# A minibinder against a peptidase C39-like protein

The target is a peptidase C39-like domain-containing protein from Gammaproteobacteria.

Target sequence: MPAAKKKQAFGFSCGAASLLCAAVELGGTLPAGLTATDALRTNMCEVELYKITSGAITGGVVKPFDPTKAGYSYPHNVALAARSLGLNVTIYMDGFLATALSVLYPQCEEQCIKAGFPVIHGKPPALAANRRALIVVTTFLIGLHYVMERPGGGYMDPNDGEDFADFKAMNGVSKAYGHTGITLVLEREVVV

Starting binder: MPFDMTPEELREYMRILGLLLRAAAADGPEQERLLAEARRLAAEFFRRYPEYLTQKKPPIIGF

In silico complex, binder last:
Amino acid sequence: MPAAKKKQAFGFSCGAASLLCAAVELGGTLPAGLTATDALRTNMCEVELYKITSGAITGGVVKPFDPTKAGYSYPHNVALAARSLGLNVTIYMDGFLATALSVLYPQCEEQCIKAGFPVIHGKPPALAANRRALIVVTTFLIGLHYVMERPGGGYMDPNDGEDFADFKAMNGVSKAYGHTGITLVLEREVVV
Amino acid sequence: MPFDMTPEELREYMRILGLLLRAAAADGPEQERLLAEARRLAAEFFRRYPEYLTQKKPPIIGF
């Protein structure tokens, strides 16, 4: 599958945009039955995912949704959105920044576990061809952001919808991203 | 923080964040000391404002 990239359409939709691109590359089910091309050309699929990643869906009932005012995309909700696309998610938490984040966001791991996702303490293994990763990065000192990592160490950053050969190249355009050590590893659910 | 934090809540939260940033720049016993202090302040913060432990409002500036 050719590389999928998309600029996030809304302020906090980076998780939805990164997930959409990963789902296209992994051959996941797309919202509303759209083709991969149409999913990347329009915002329709991103908005459907953003409803889930922002936590706007309550009890399975979709409330009126304004993506210009929707909230943050917490890891357990991004994982739920990925599951809705037929993707399995394993969450890795590693390093000092994940430890520091646990002081400010102590419920993060529990939210992921209660949502039904395995959490592993340690670095993720190198990505196989059938896997993509959503990397949680810091922006500046206090912001959080998602980017997609590909096998071989390339990245798609939904902040600008561009591909980068590695993390250093991505940062070399005046971004100050740091790895939090939180990684959502995605793979297509195997139907036997 | 653009979520319903009062100025006092935000100042307390930013104090915790400041300790974590200092801890990131430190190592060894100083890093551990700063983390322990941040944890004590966070425990007090969440005791006073338990709403920030719910799924609705973690105190993290988000993504």

All structures and binding effects described here are computed predictions, not experimental measurements.

## The helical face and the terminal loops

Trial 1 makes L20→Y + L53→K in the starting binder, our first template, and the modelled interface deteriorates sharply. Binder L20, in helix 1, sits against target A100, V103 and L104, while L53, in helix 3, meets target P106. The variant cannot be placed reliably; a bulky phenol and a charge may both suit these nonpolar surfaces poorly.

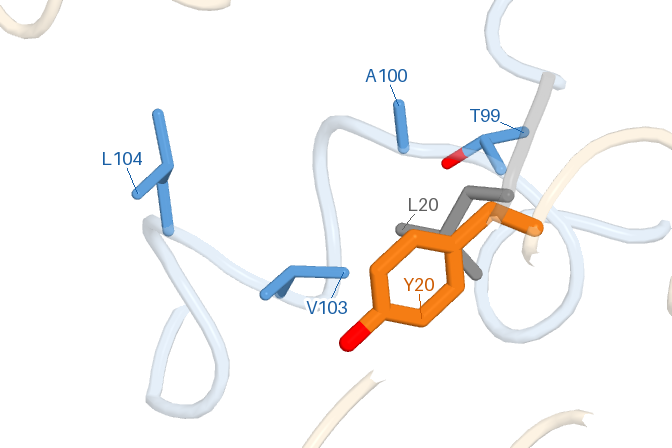
L20→Y beside target A100, V103 and L104, with the old side chain gray, the new one orange and target residues blue. These views use one predicted model apiece and draw its polar contacts as dashes; only those that persist from model to model count as bonds in the text.

Trial 2, F3→Y + L53→E + I61→V, is inferior by the score. In the template these residues contact target Y72, P106 and I142, respectively. The new binding mode is uncertain, but this is again a charge at position 53, now with a shorter side chain in the C-terminal tail.

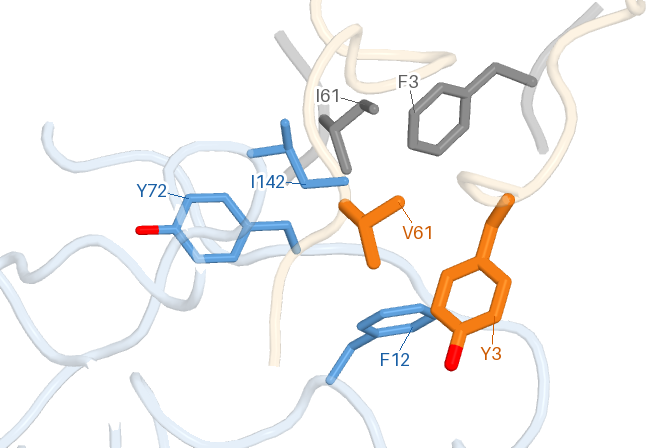
I61→V and F3→Y with target F12, Y72 and I142.

In trial 3, L53→V + F63→V is computed to be unfavorable. The binder's last residue, F63, nestles among target Y72, S73, Y74, P75, V136, L144 and Y146. No dependable pose emerges, but valine probably underfills that pocket, and at 53 it may fall short of target P106.

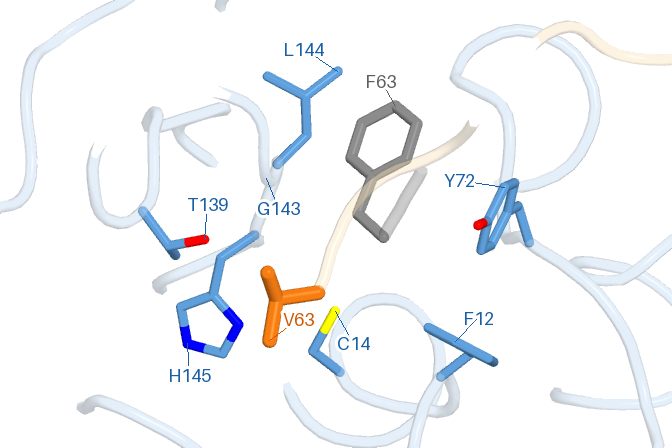
F63→V overlaid on the template's pose, near target Y72, L144 and H145.

Trial 4 combines F3→G + A23→V + F63→L and is expected to reduce affinity. It removes the ring facing target Y72, puts a β-branched residue in helix 1 beside target F96, and offers the pocket an aliphatic side chain. With the new contacts unresolved, any of these could be responsible.

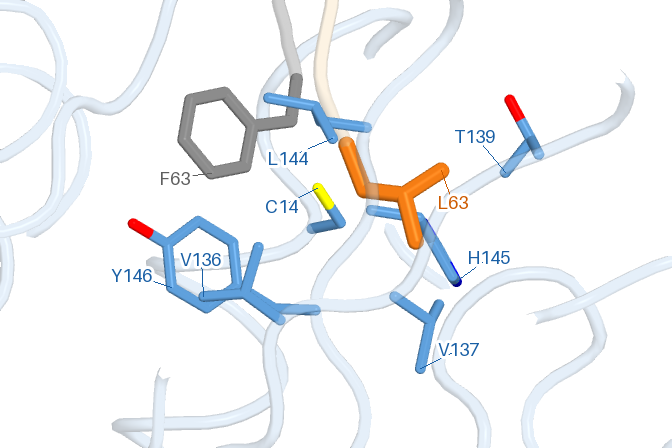
F63→L overlaid on the template's pose, near target V136, L144 and Y146.

With A23→E + Q31→Y + G62→P, trial 5 is far inferior by the score. Binder A23 and Q31 both lean on target F96, and G62 grazes target Y72, G143 and L144. The variant finds no convincing placement, perhaps because a carboxylate faces the aromatic ring or proline constrains the tail.

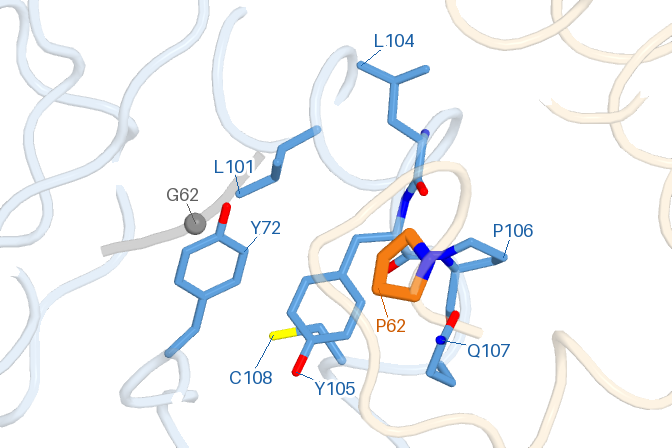
G62→P overlaid on the template's pose, with target Y72, L104 and Y105.

Trial 6, I16→M + F46→L, is computed to be strongly unfavorable. Binder I16 contacts target L104, and F46, in helix 2, covers target P106. Both replacements are hydrophobic, yet the pose becomes uncertain, so shape may matter: aromatic faces stack well on proline.

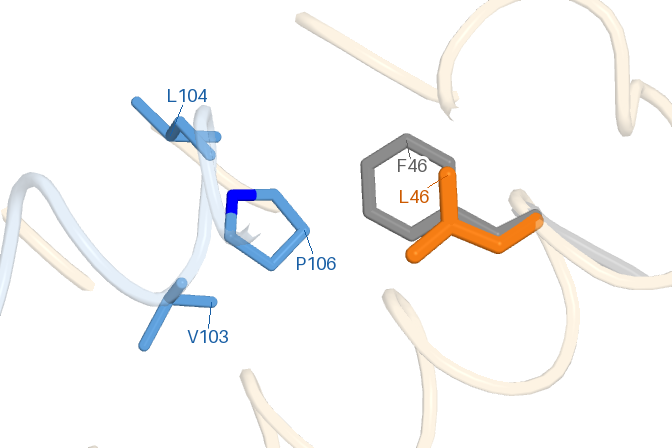
F46→L overlaid on the template's pose, near target V103, L104 and P106.

The mutations A24→L + G62→D make the modelled interface deteriorate in trial 7. Binder A24 lies against target F96, where leucine could crowd the ring, while aspartate adds charge to the tail and removes glycine's backbone freedom. There is no trustworthy structure to separate these effects.

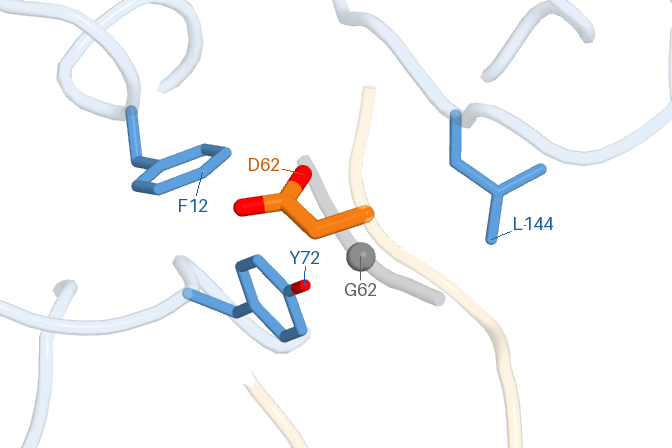
G62→D overlaid on the template's pose, near target F12, Y72 and L144.

## Around target L104 and the Y72 loop

Trial 8 introduces Y13→D + A38→S and is expected to reduce affinity greatly. Binder Y13, in helix 1, rests on target L104; A38, in helix 2, only brushes target V103. The variant's placement is unclear, though trading a ring for a charge beside leucine seems the likelier cost.

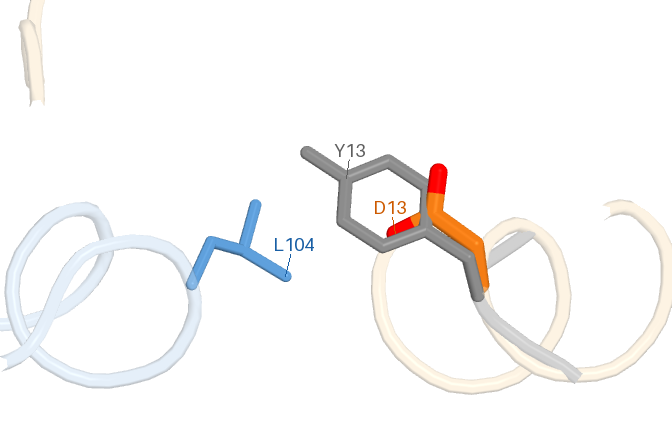
Y13→D overlaid on the template's pose, beside target L104.

In trial 9, I16→E + A38→L is markedly inferior by the score. Glutamate replaces another hydrophobic partner of target L104, and leucine adds bulk near target V103. Burial of a charge or crowding could explain it, but no firm pose confirms either.

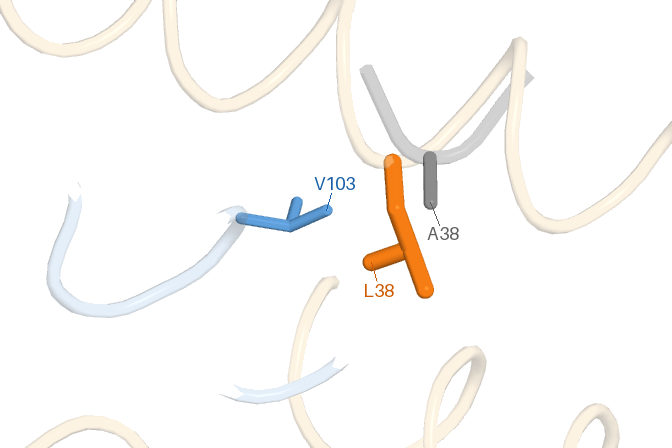
A38→L overlaid on the template's pose, beside target V103.

Trial 10 makes Y13→F + P58→E, and the modelled interface improves greatly. Binder F13 keeps the contact with target L104 without the hydroxyl. In the tail, P58 hardly reached target Y74, whereas E58 hydrogen-bonds to it and lies against target Y72. Elsewhere, binder L35 gains target T99, and binder Q55 and the L53 backbone engage target Q107, while binder I16 and L21 lose target L104 and L141, respectively. The new tail contacts plausibly help, although neither mutation is tested alone. This variant becomes the template.

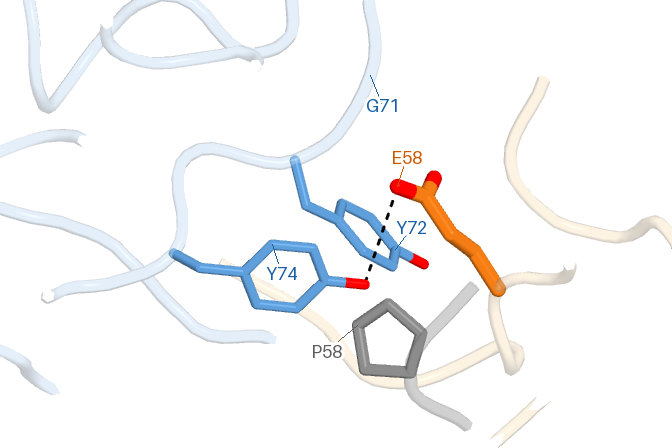
P58→E with target G71, Y72 and Y74, the old binder overlaid on the new pose.

Trial 11, T6→S + L17→I + E58→K, is superior by the score. Binder position 6 makes no lasting contact either way. In helix 1, I17 settles against target L104, which L17 only skimmed. Binder K58 gives up the bond to target Y74 for one to the backbone of target A70, and runs along target G71 and Y72. Binder P59 also gains target Y72, and the G62 backbone bonds to target Y105, while the Y52 and L53 backbone bonds and the Q55 contact with target Q107 disappear. A better-seated tail may outweigh those losses, and all three mutations pass into the template.

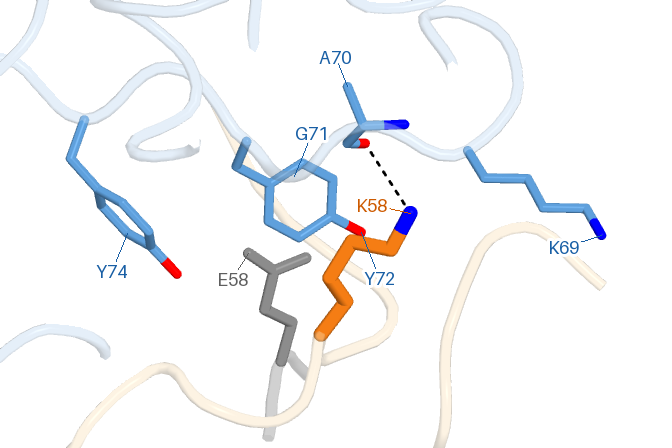
E58→K with target A70, G71, Y72 and Y74.

## The C-terminal tail and the patches at target F96 and P106

In trial 12, F13→L + A23→P + G62→N is computed to be highly unfavorable. It removes a ring from target L104, puts proline in helix 1 beside target F96, and replaces the glycine whose backbone bonds to target Y105. The complex is poorly defined, so distortion of the helix or tail is only a reasonable guess.

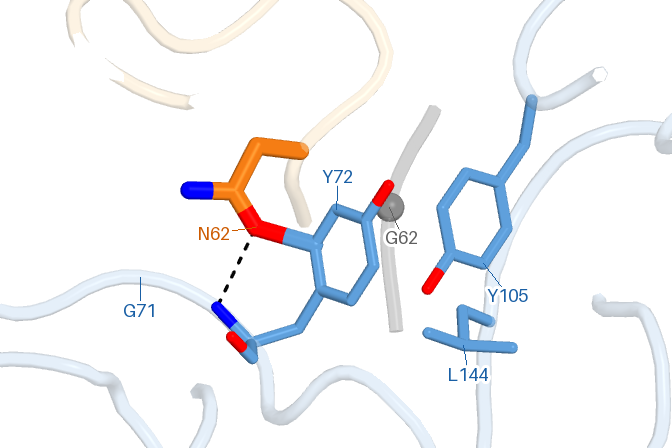
G62→N with target Y72, Y105 and L144.

Trial 13 makes F46→Y + I61→Y + F63→M, and the modelled interface deteriorates severely. Binder Y46 keeps target L104 and P106 and adds a hydrogen bond to the L104 backbone, but the pose shifts. Binder Y61 meets target F12, whereas I61 touched target I142 and L144 and bonded through its backbone to target Y105. Binder M63 leaves the pocket for target H145 and a backbone bond with target L144.

New contacts form with target N77, Y105 and Q107, but binder K58 loses its packing and P59 its backbone bond with target Y72, and binder Q55 releases target Q111. The added hydrogen bonds apparently cannot pay for a displaced tail.

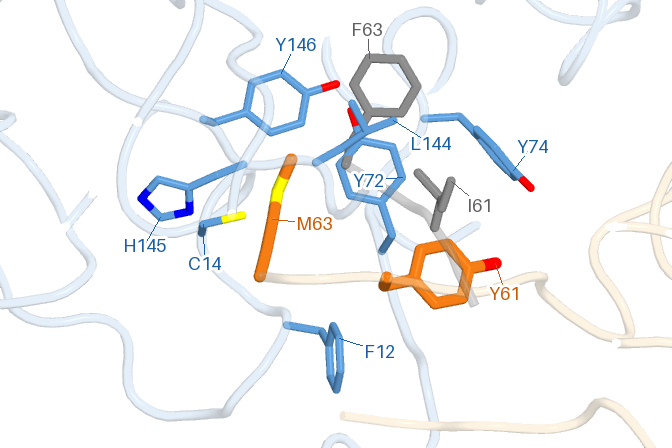
F63→M and I61→Y with target F12, L144 and H145, the old binder overlaid on the new pose.

Trial 14, Q31→N + L35→F + K58→N, is expected to reduce affinity substantially. Binder Q31 and L35, in helix 2, both contact target F96; one shrinks and the other grows. No reliable arrangement is predicted, but asparagine may also lack lysine's reach to the backbone of target A70.

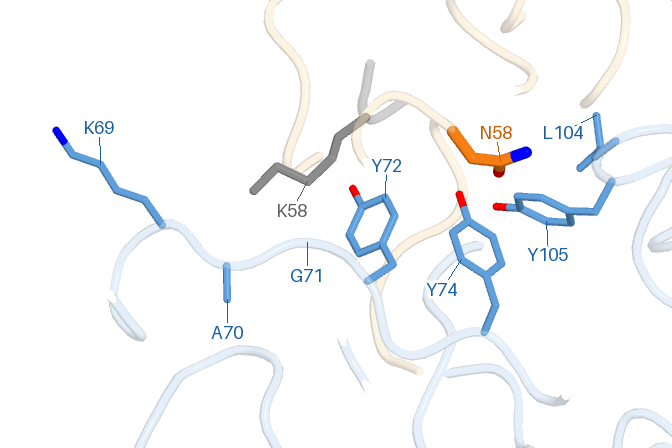
K58→N overlaid on the template's pose, near target A70, G71 and Y72.

The pair A24→I + Q55→S leaves trial 15 inferior by the score. Binder I24 still touches target F96, and S55 still touches target Y74, but glutamine's hydrogen bond to target Q111 is gone. Binder F63 also loses target I182. Serine is probably too short, though extra bulk at 24 may contribute.

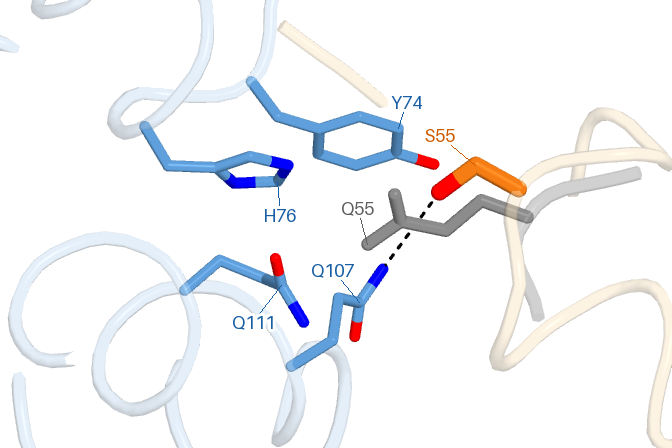
Q55→S with target Y74, H76, Q107 and Q111.

In trial 16, F46→L + I61→W is computed to be very unfavorable. The template's F46 spans target L104 and P106, and its I61 fits against target I142 and L144. Leucine may cover too little and tryptophan demand too much room, although the variant's contacts cannot be assigned.

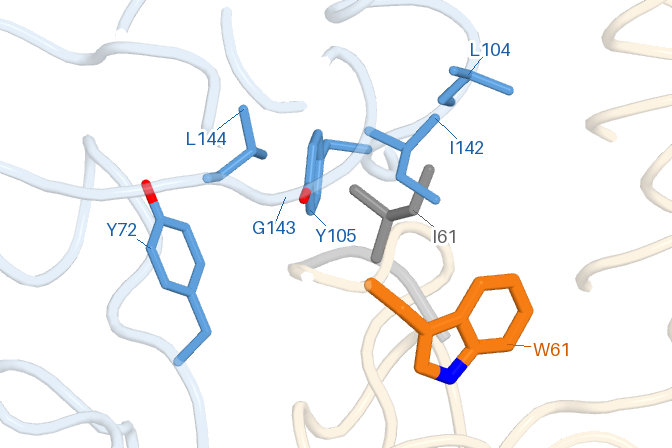
I61→W with target Y105, I142 and L144.

Trial 17 brings F46→K + I60→F + F63→I and is far inferior by the score. It puts a charge by target L104 and P106, enlarges a residue that only glances off target Y72, and takes the ring out of the pocket. Without a credible pose, the two lost phenylalanines are suspects only.

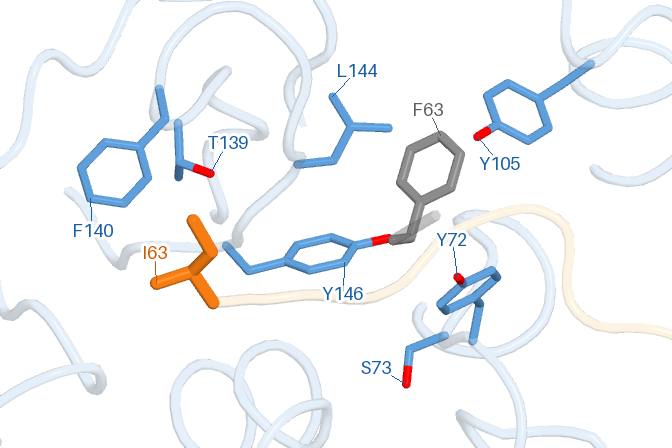
F63→I overlaid on the template's pose, near target Y105, L144 and Y146.

## The interface as a whole

The best design is that of trial 11, far superior to the start by the score and with a confidently predicted interface. It carries T6→S + Y13→F + L17→I + P58→K.

Final binder: MPFDMSPEELREFMRIIGLLLRAAAADGPEQERLLAEARRLAAEFFRRYPEYLTQKKKPIIGF

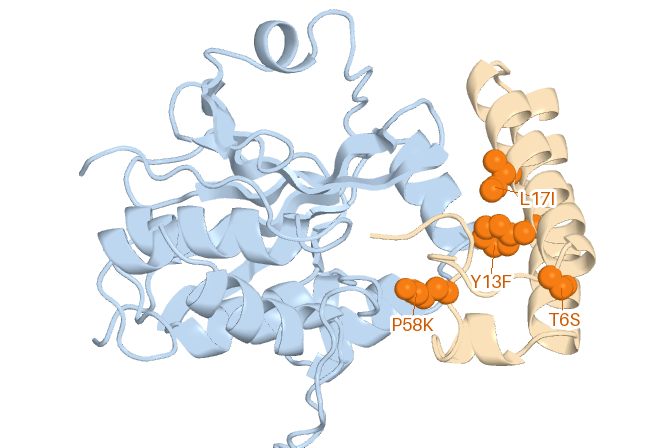
The final complex, with the target pale blue, the binder pale orange and side chains that differ from the start as orange spheres.

On the helices, the predictions favor a largely nonpolar face: binder F13, I17 and L20 around target L104, and aromatic F46 with aliphatic L53 over target P106. Target F96 is met by the binder's small A23 and A24, together with Q31 and L35.

In the tail, they favor side chains with reach and a polar tip: Q55 for target Q111, and K58 along the target's A70–Y72 loop. Glutamate at 58 also appears in an improved design, suggesting that length and hydrogen bonding matter more than the sign of the charge. Binder I61 and G62 present their backbone to target Y105, and F63 fills the pocket lined by target Y74, P75, Y105, V136, L144, Y146 and I182.

Because mutations always come in groups, these preferences are inferences. With that caution, the predictions argue against charges on the nonpolar face, added bulk around target F96, replacing binder I61 or G62, and giving up the rings of binder F46 and F63.